# Notebook: antibody Fv mutations against an HxlR-family transcriptional regulator

Target, an HxlR-family transcriptional regulator from Pseudomonadota (possibly one domain of it): MSIEPQQLPADCRRARDILARVGDKWTILLLMVLGDRRMRFTELHRAINGISERMLTVTLRNLEHDGILIRTVYLTIPPRVEYELSDRGRSFKLALAPIGRWVMENQTDIEEARERIRERSPEDSAVVDD

Starting antibody Fv, heavy chain then light chain: VH: EVQLVESGGGLVQPGGSLRLSCAASEFTSDDVLSSWVRQAPGKGLEWVSVIYKKSNIYYADSVKGRFTISRDNSKNTLYLQMNSLRAEDTGVYYCARFDYTDKYYWGQGTLVTVSS VL: DIQMTQSPSSLSASVGDRVTITCQASQDISNGVNWYQQKPGKAPKLLIFDGYLLQTGVPSRFSASGSGTDFTFTISSLQPEDIATYYCHQYKDKTLTFGQGTRLEIK

Predicted structure:
């Protein structure tokens, strides 16, 4: 049985924007850290090693805009702001899990390949045979 | 950096009114929790009022019905209208802003004295 | 009313010392404790909230722990700029009860 090529939507910009989250390492790390928890900005910043406050701010804003996480403001004394995954966010985390497993399984081999390339001269690494 | 400057404090008789202002130097948005906090002489802090976006407003029970918080985003300014002032309202009033990155910004405070 | 009993009331230490301040609540407040620093003539400054969370921009030498009624605030290596009065603060009820304060001086 052959499958006909699907006709792409006339405007696929929305799909591209959502798929861009897949390639953003901070998005994946944030989903993993949040899990089923509710966390403050300070807790997230501490838990995601190496992220700047600016990048965490951008990542949280984008995910809230996409409906992947929920920001809740409690007007307590002092005020409290917490983040958690929405149902869509938990679904998105699950959809990303196979990619994360693939990375864990392949990262040593990838680093070894990178090391082999770095040890070659540039002329040794450019071989075209097609 | 954000700097907050309070003004409008002073001496007032019981039953009187004052309007406090807090001007911010930069970066005022709807995503900032803006508040008034006071400290009576020798006492701890009391959150007087909080505003977040248009409709999320809190007042301490001691000031409900007498004080009104508001803001003008075009002027980067937070206000506290204080009516029917009482002696127990005496204290230093701080403008404070808390953004969703858990950062606090505080002014230097303005003194309000309610006394005959 | 929830009472907060802070100790010691004053403390003198050298630069580089580990400083510990304790606070005891008159009833179980879970982790509902904040820690404030107030320098002379200045607004109080929140250092630690929710019992352990460091405020953004506060040096990592500050920490706190505890749950229930017994709470501890620690400066791991005292610096000259840490001269201040330190307060614990409960917010389980809305009276915002502070401890009596601990005045910290550099020797």
């Amino acid at each position: 049985m052959s499958i006909e090529p699907q006709q792409l939507p006339a405007d696929c910009r929305r799909a591209r924007d959502i798929l861009a989250r897949v390639g953003d390492k901070w998005t994946i790390l944030l989903l993993m850290v949040l899990g089923d928890r509710r966390m403050r900005f300070t807790e997230l910043h501490r838990a995601i090693n190496g992220i700047s406050e600016r990048m965490l701010t951008v990542t949280l804003r984008n995910l809230e805009h996409d409906g992947i996480l929920i920001r809740t403001v409690y007007l307590t004394i002092p005020p409290r702001v917490e983040y958690e995954l929405s149902d869509r966010g938990r679904s998105f985390k699950l959809a990303l899990a196979p990619i994360g497993r693939w990375v864990m399984e392949n990262q040593t081999d990838i680093e070894e390949a990178r090391e082999r390339i770095r040890e070659r001269s540039p002329e040794d690494s450019a071989v075209v045979d097609d | 950096e954000v700097q907050l400057v309070e003004s409008g404090g002073g001496l007032v008789q019981p039953g009187g009114s004052l309007r406090l202002s807090c001007a911010a130097s930069e970066f005022t948005s709807d995503d900032v929790l803006s508040s008034w906090v006071r400290q009576a002489p020798g006492k701890g802090l009391e959150w007087v009022s909080v505003i977040y976006k248009k409709s999320n407003i809190y007042y301490a029970d001691s000031v409900k019905g007498r004080f009104t918080i508001s803001r003008d985003n075009s002027k980067n300014t937070l206000y506290l209208q204080m009516n029917s002032l009482r002696a127990e309202d005496t204290g230093v009033y701080y403008c404070a802003r808390f953004d969703y990155t858990d950062k606090y910004y505080w002014g230097q405070g303005t003194l309000v004295t309610v006394s005959s | 009313d929830i009472q907060m009993t802070q100790s010691p009331s004053s403390l003198s230490a050298s630069v580089g010392d580990r400083v510990t301040i304790t606070c005891q609540a008159s009833q179980d407040i879970s982790n509902g404790v904040n820690w404030y620093q107030q320098k002379p003539g200045k607004a109080p400054k929140l250092l630690i909230f929710d019992g352990y969370l460091l405020q953004t921009g506060v040096p990592s030498r500050f920490s706190a722990s505890g749950s229930g009624t017994d709470f501890t605030f620690t400066i791991s290596s005292l610096q000259p700029e840490d001269i201040a009065t330190y307060y614990c603060h409960q917010y389980k009820d809305k009276t915002l009860t502070f401890g009596q304060g601990t005045r910290l001086e550099i020797k």

Everything below, structures and effects alike, was computed by a structure prediction model; no binding was measured. Residues are numbered sequentially along each chain, not by an antibody scheme.

## The site

The modelled site had two characters. One part was a mostly apolar stretch of strand and loop: target V73, L75, T76, I77, P78 and P79. The other was polar and charged: target R40, T42, E43, R46, E53, R61, R71 and R80, with F41 and T57 among them.

In the starting model, heavy-chain L33, W47, Y52, Y58 and F98 covered the apolar stretch, helped by light-chain Y91 and L96. Heavy-chain D102 and light-chain D50 both formed salt bridges with target R40, and heavy-chain K103 paired with target E53. Light-chain F49, Y52 and L53 lay over target R40, T42 and E43.

## Trial 1: heavy-chain Y58->N and light-chain F49->E

Y58, in CDR-H2, rested against target I77. F49, a light-chain framework residue, covered target R40 and T42. Both aromatic rings were replaced by smaller polar or charged groups.

The pair ranked lower than the parent sequence and is expected to reduce affinity; neither mutation was kept. The model placed neither new side chain with confidence. Loss of aromatic surface is a likely reason, since glutamate's charge should in principle have suited R40. The two effects cannot be separated.

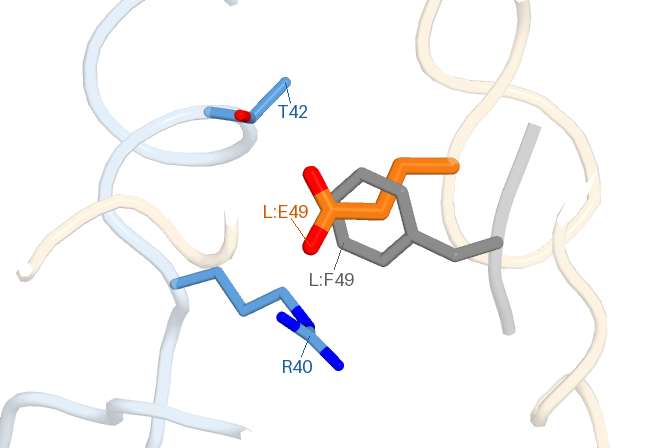
Light-chain F49->E laid onto the earlier pose, with the old side chain in gray, the new one in orange and target R40 and T42 in blue. These views use one predicted model apiece and draw its polar contacts as dashes; the text counts only contacts that most of the models share.

## Trial 2: heavy-chain V32->L

V32, in CDR-H1, had no steady contact with the target. Leucine is also apolar, but slightly larger.

This single mutation ranked higher, with a predicted gain in affinity, and L32 entered the parent sequence. The new side chain reached target V73 and P79, a plausible match of apolar surfaces. Heavy-chain Y52 and light-chain N34 also gained hydrogen bonds to the target backbone, at L75 and I77. There were losses too, including the salt bridge between heavy-chain D31 and target R71.

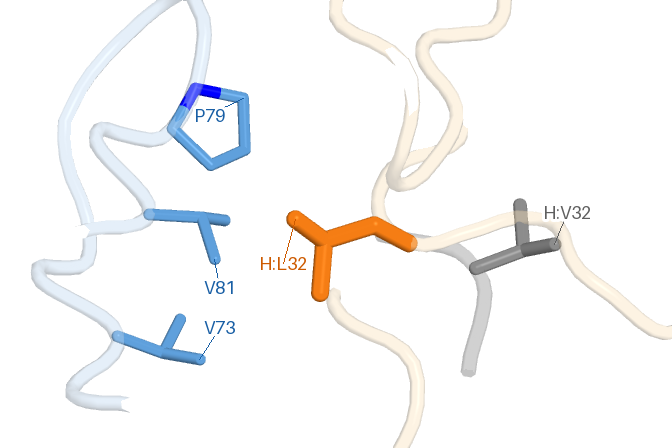
Heavy-chain V32->L near target V73, P79 and V81.

## Trial 3: light-chain N31->D

N31, in CDR-L1, made no steady contact with the target. The mutation swapped a neutral polar group for an acid of similar size.

The variant ranked level with the parent sequence, which stayed as it was. D31 made no steady contact either, which fits the lack of a predicted effect.

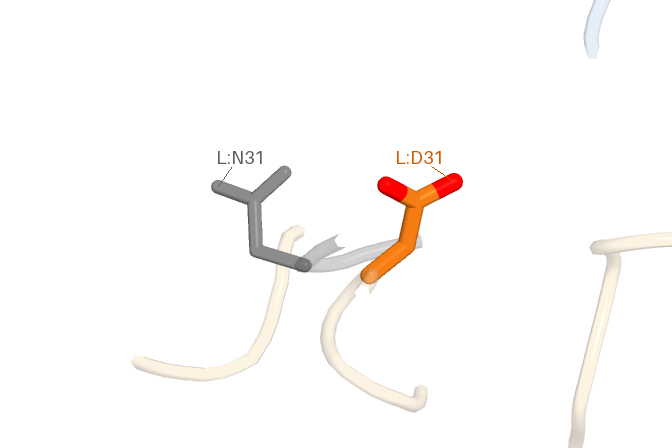
Light-chain N31->D, with no target residue close enough to be drawn.

## Trial 4: heavy-chain Y52->K and F98->D, light-chain D50->T

Three contact residues changed together. Y52, in CDR-H2, lay against target L75 and P79 and hydrogen-bonded to the backbone of L75 and T76. F98, in CDR-H3, covered P78 and P79. D50, in CDR-L2, held its salt bridge with R40.

The triple mutant ranked far lower, with a large predicted loss of affinity, and was dropped. None of the new side chains was placed confidently. Charged groups had replaced two aromatics at an apolar surface, and R40 had lost an acidic partner; either change could have contributed, and the trial does not divide the blame.

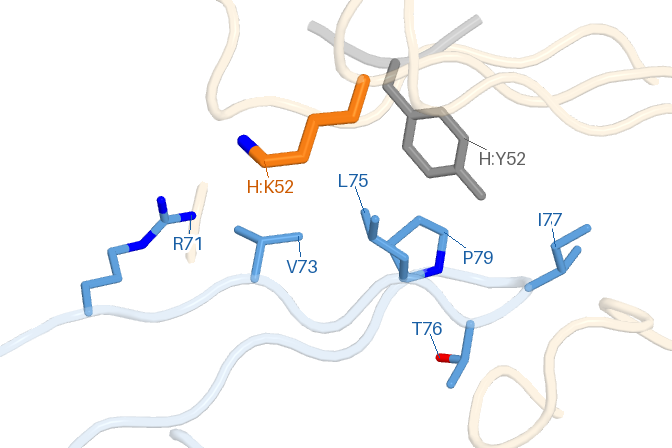
Heavy-chain Y52->K near target R71, V73, L75, T76, I77 and P79.

## Trial 5: light-chain G32->F

G32, in CDR-L1, had no side chain to offer and no steady target contact. Phenylalanine introduced a large aromatic ring.

No clear change in affinity was predicted, so G32 remained. F32 did reach target R80, but light-chain H89 lost its contact with I77. The new contact may simply have been offset by the lost one.

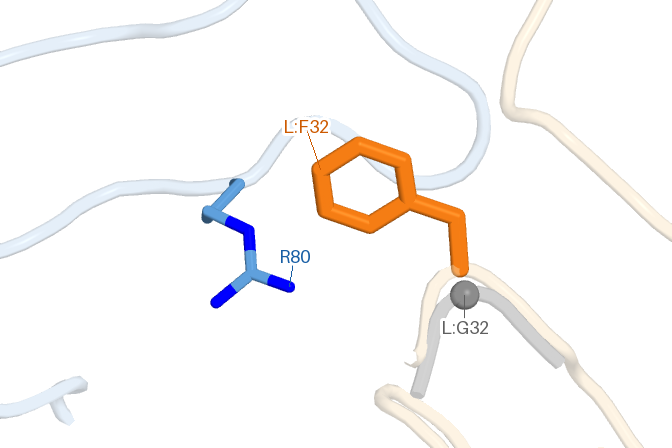
Light-chain G32->F near target R80.

## Trial 6: heavy-chain Y52->W, light-chain K94->L and L96->T

Y52 still touched L75 and P79 and hydrogen-bonded to the backbone of L75 and T76. In CDR-L3, K94 had no steady target contact, while L96 rested against I77.

Together the mutations ranked higher and are expected to enhance affinity; all three joined the parent sequence. W52 spread over target L75, T76 and I77 and kept a hydrogen bond to the backbone of T76. T96 still touched I77, and L94 made no steady contact. Tryptophan's broad aromatic surface probably suited this stretch, though the gain belongs to the set, not to W52 alone.

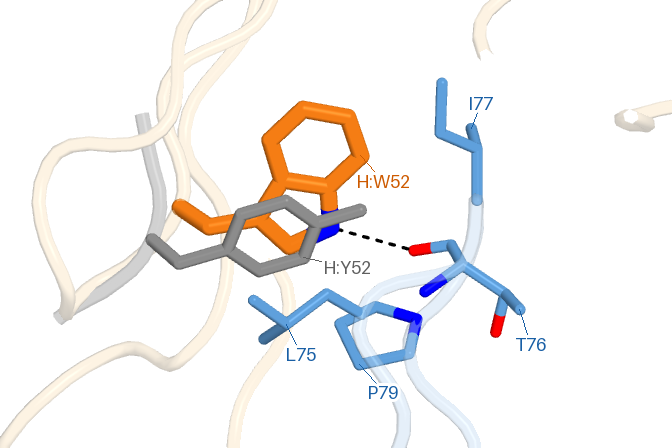
Heavy-chain Y52->W near target L75, T76, I77 and P79.

## Trial 7: heavy-chain L33->M and Y104->E

L33, in CDR-H1, touched target I77 and P79. Y104, in CDR-H3, lay against P78. One mutation exchanged apolar side chains; the other replaced an aromatic with an acid.

The pair ranked higher, with a further predicted gain in affinity, and both mutations were carried forward. M33 touched I77, P78 and P79, whereas E104 only grazed P78. Methionine's long, flexible apolar chain may have helped, but what each mutation contributed remains unknown.

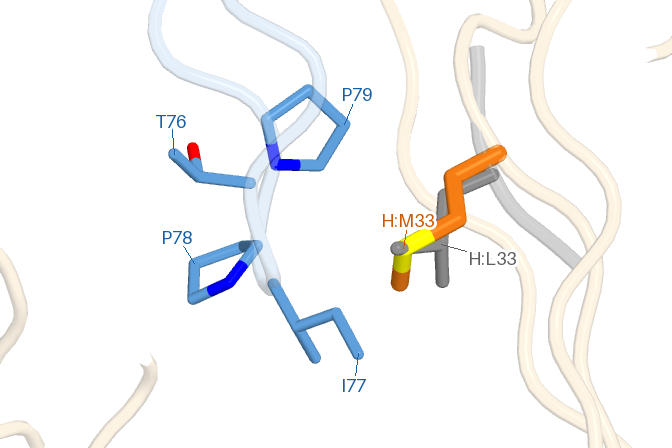
Heavy-chain L33->M near target T76, I77, P78 and P79.

## Trial 8: heavy-chain S29->E and light-chain G32->F

S29, in CDR-H1, made no steady target contact, nor did G32. The phenylalanine from trial 5 was thus tested again, now on a different parent and with a new acid.

Predicted affinity stayed about level, and neither mutation was kept. F32 again lay against R80, while E29 touched nothing steadily. Contacts with I77 were reshuffled: heavy-chain Y58 and light-chain L94 gained them, and light-chain N34 and H89 lost theirs. This mixture offers no single explanation, but it fits the small net effect.

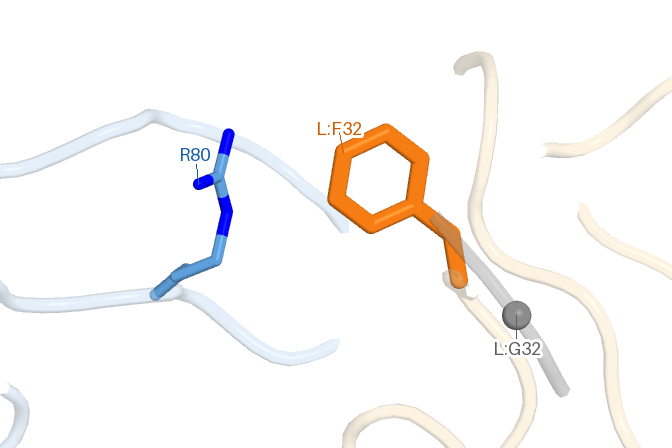
Light-chain G32->F near target R80.

## Trial 9: light-chain L53->N

L53, in CDR-L2, rested against target R40 and E43. Asparagine is shorter and polar.

The variant ranked lower and is expected to reduce affinity, so L53 stayed. N53 only grazed E43 and no longer touched R40. The likely cost was leucine's apolar contact with the carbon chains of those two charged residues.

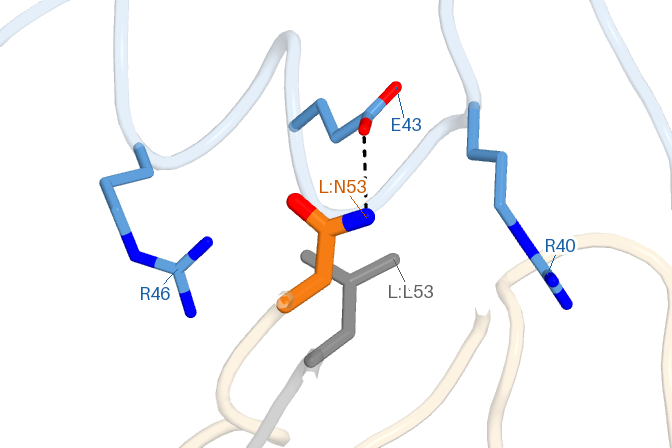
Light-chain L53->N near target R40, E43 and R46.

## Trial 10: heavy-chain F98->Y

F98 lay against target P78 and P79. Tyrosine keeps the ring and adds a hydroxyl group.

The two sequences ranked about equally, and F98 was retained. Y98 touched the same two prolines, so the shared ring probably explains the similar result. Elsewhere, heavy-chain L32 lost its contact with V81, and light-chain N34 its hydrogen bond to the backbone of I77.

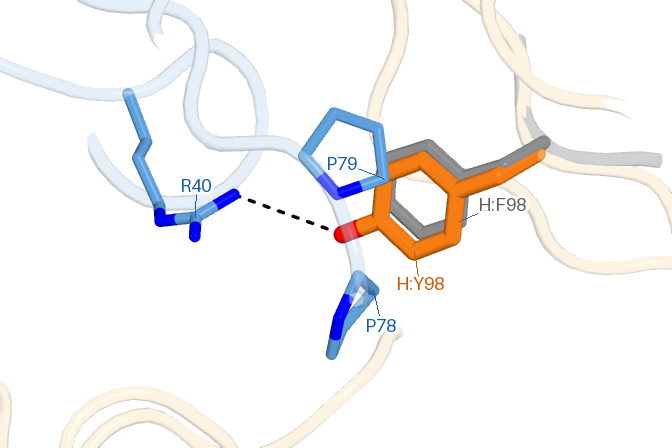
Heavy-chain F98->Y near target R40, P78 and P79.

## Trial 11: heavy-chain Y100->R

Y100, in CDR-H3, rested against target R71 and V81. Arginine brought a positive charge to a region already holding R61 and R71.

Little change in affinity was predicted, and Y100 stayed in the parent sequence. R100 touched R61 and hydrogen-bonded to Y83, but sat close to the like charges of R61 and R71. Those new contacts may have balanced the repulsion.

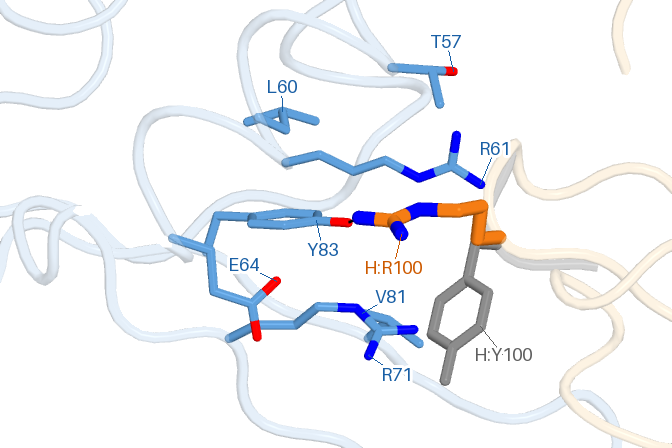
Heavy-chain Y100->R near target T57, L60, R61, E64, R71, V81 and Y83.

## Trial 12: heavy-chain Y100->S, light-chain F49->Y and Y91->L

Y100 touched R71 and V81, F49 covered R40 and T42, and Y91, in CDR-L3, lay against T76 and I77.

This combination ranked lower, with a predicted loss of affinity, and was set aside. S100 only grazed F41 and R71, and L91 only grazed T76 and I77. Y49 still touched R40 and hydrogen-bonded to T42. The loss of aromatic surface at positions 100 and 91 is therefore the likelier cause, though neither was tested alone here.

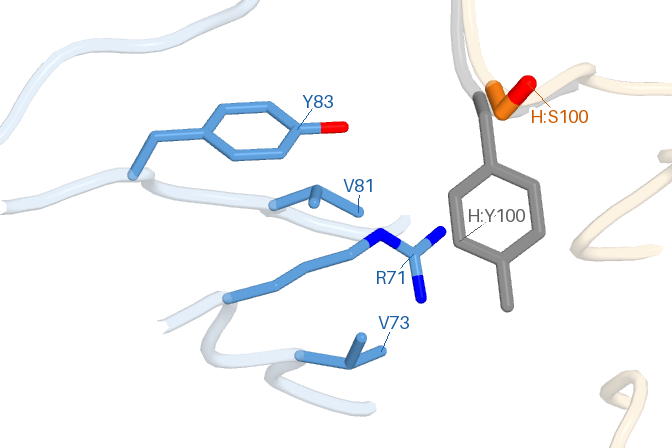
Heavy-chain Y100->S near target R71, V73, V81 and Y83.

## Trial 13: heavy-chain M33->Y and E104->W, light-chain N31->D

M33 touched I77, P78 and P79; E104 grazed P78; N31 grazed R80. The mutations placed two large aromatics in the heavy chain and an acid in the light chain.

The set ranked far lower, a large predicted loss, and the parent sequence was unchanged. Y33 kept P78 and P79 but not I77, while W104 lay against P78. Heavy-chain L32 lost P79 and V81, and W52 lost its backbone hydrogen bond. Crowding by the added bulk is possible, but the three mutations cannot be separated.

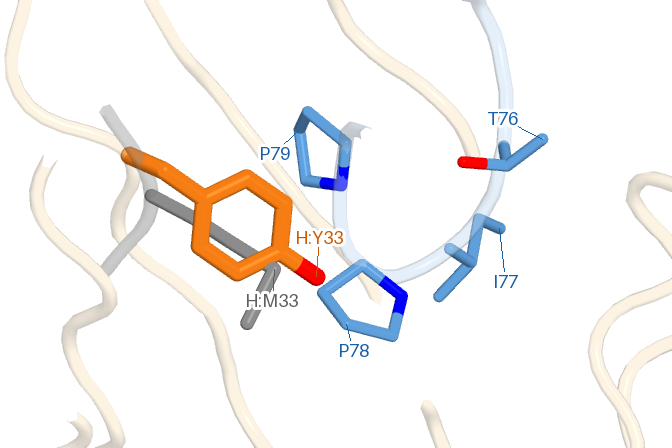
Heavy-chain M33->Y near target T76, I77, P78 and P79.

## Trial 14: heavy-chain V50->W and light-chain L53->R

V50, in CDR-H2, touched I77. L53 lay against R40 and E43. A much larger aromatic and a positive charge took their places.

The pair ranked far lower and is expected to reduce affinity strongly; neither mutation was adopted. W50 still met I77 and R53 formed a salt bridge with E43, yet M33 lost P78, L32 lost V81, and W52 lost its backbone hydrogen bond. Tryptophan's bulk may have disturbed these neighbors, but R53 changed at the same time.

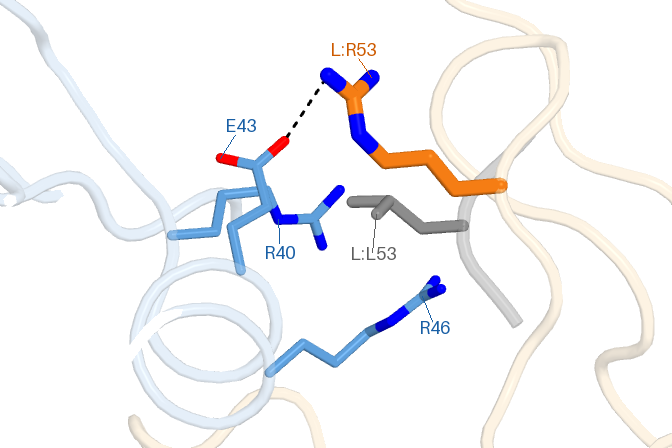
Light-chain L53->R near target R40, E43 and R46.

## The final sequence

The best design was the parent sequence left by trial 7. It carried heavy-chain V32->L, L33->M, Y52->W and Y104->E, with light-chain K94->L and L96->T. It ranked far higher than the start, and its interface was modelled with moderate confidence.

Final antibody Fv, heavy chain then light chain: VH: EVQLVESGGGLVQPGGSLRLSCAASEFTSDDLMSSWVRQAPGKGLEWVSVIWKKSNIYYADSVKGRFTISRDNSKNTLYLQMNSLRAEDTGVYYCARFDYTDKEYWGQGTLVTVSS VL: DIQMTQSPSSLSASVGDRVTITCQASQDISNGVNWYQQKPGKAPKLLIFDGYLLQTGVPSRFSASGSGTDFTFTISSLQPEDIATYYCHQYKDLTTTFGQGTRLEIK

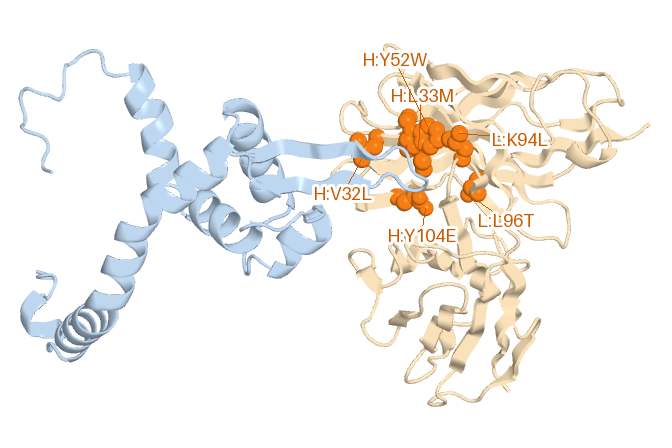
The whole final complex, with the target in pale blue, the binder in pale orange and the side chains that differ from the start as orange spheres.

## What this target wants from a binder

Across target L75 to P79, the predictions favor apolar and aromatic side chains. Heavy-chain L32 has the clearest support, having been tested alone. W52 and M33 arrived in favorable combinations, so their individual value is less certain. At heavy-chain 98 an aromatic ring seems to be what counts: tyrosine matched phenylalanine, while aspartate appeared only in a poor combination.

Around target R40 and E43, light-chain L53 is worth keeping; asparagine alone ranked lower, and arginine did poorly alongside another mutation. Acids at heavy-chain 102 and light-chain 50 suit R40 by charge, though D102 was never varied and D50 only within a group. An aromatic at light-chain 49 also looks sensible, with the same caution.

Heavy-chain 100 tolerated arginine in place of tyrosine, while serine fell within a losing set. Light-chain 31 and 32 offered little leverage when changed alone.

The predictions advise against putting charge into the apolar stretch, trimming side chains that cover the target, or assuming that more bulk is better. Large aromatics at heavy-chain 33, 50 and 104 appeared only in sets that ranked far lower. A new contact, even a salt bridge, did not guarantee a predicted gain.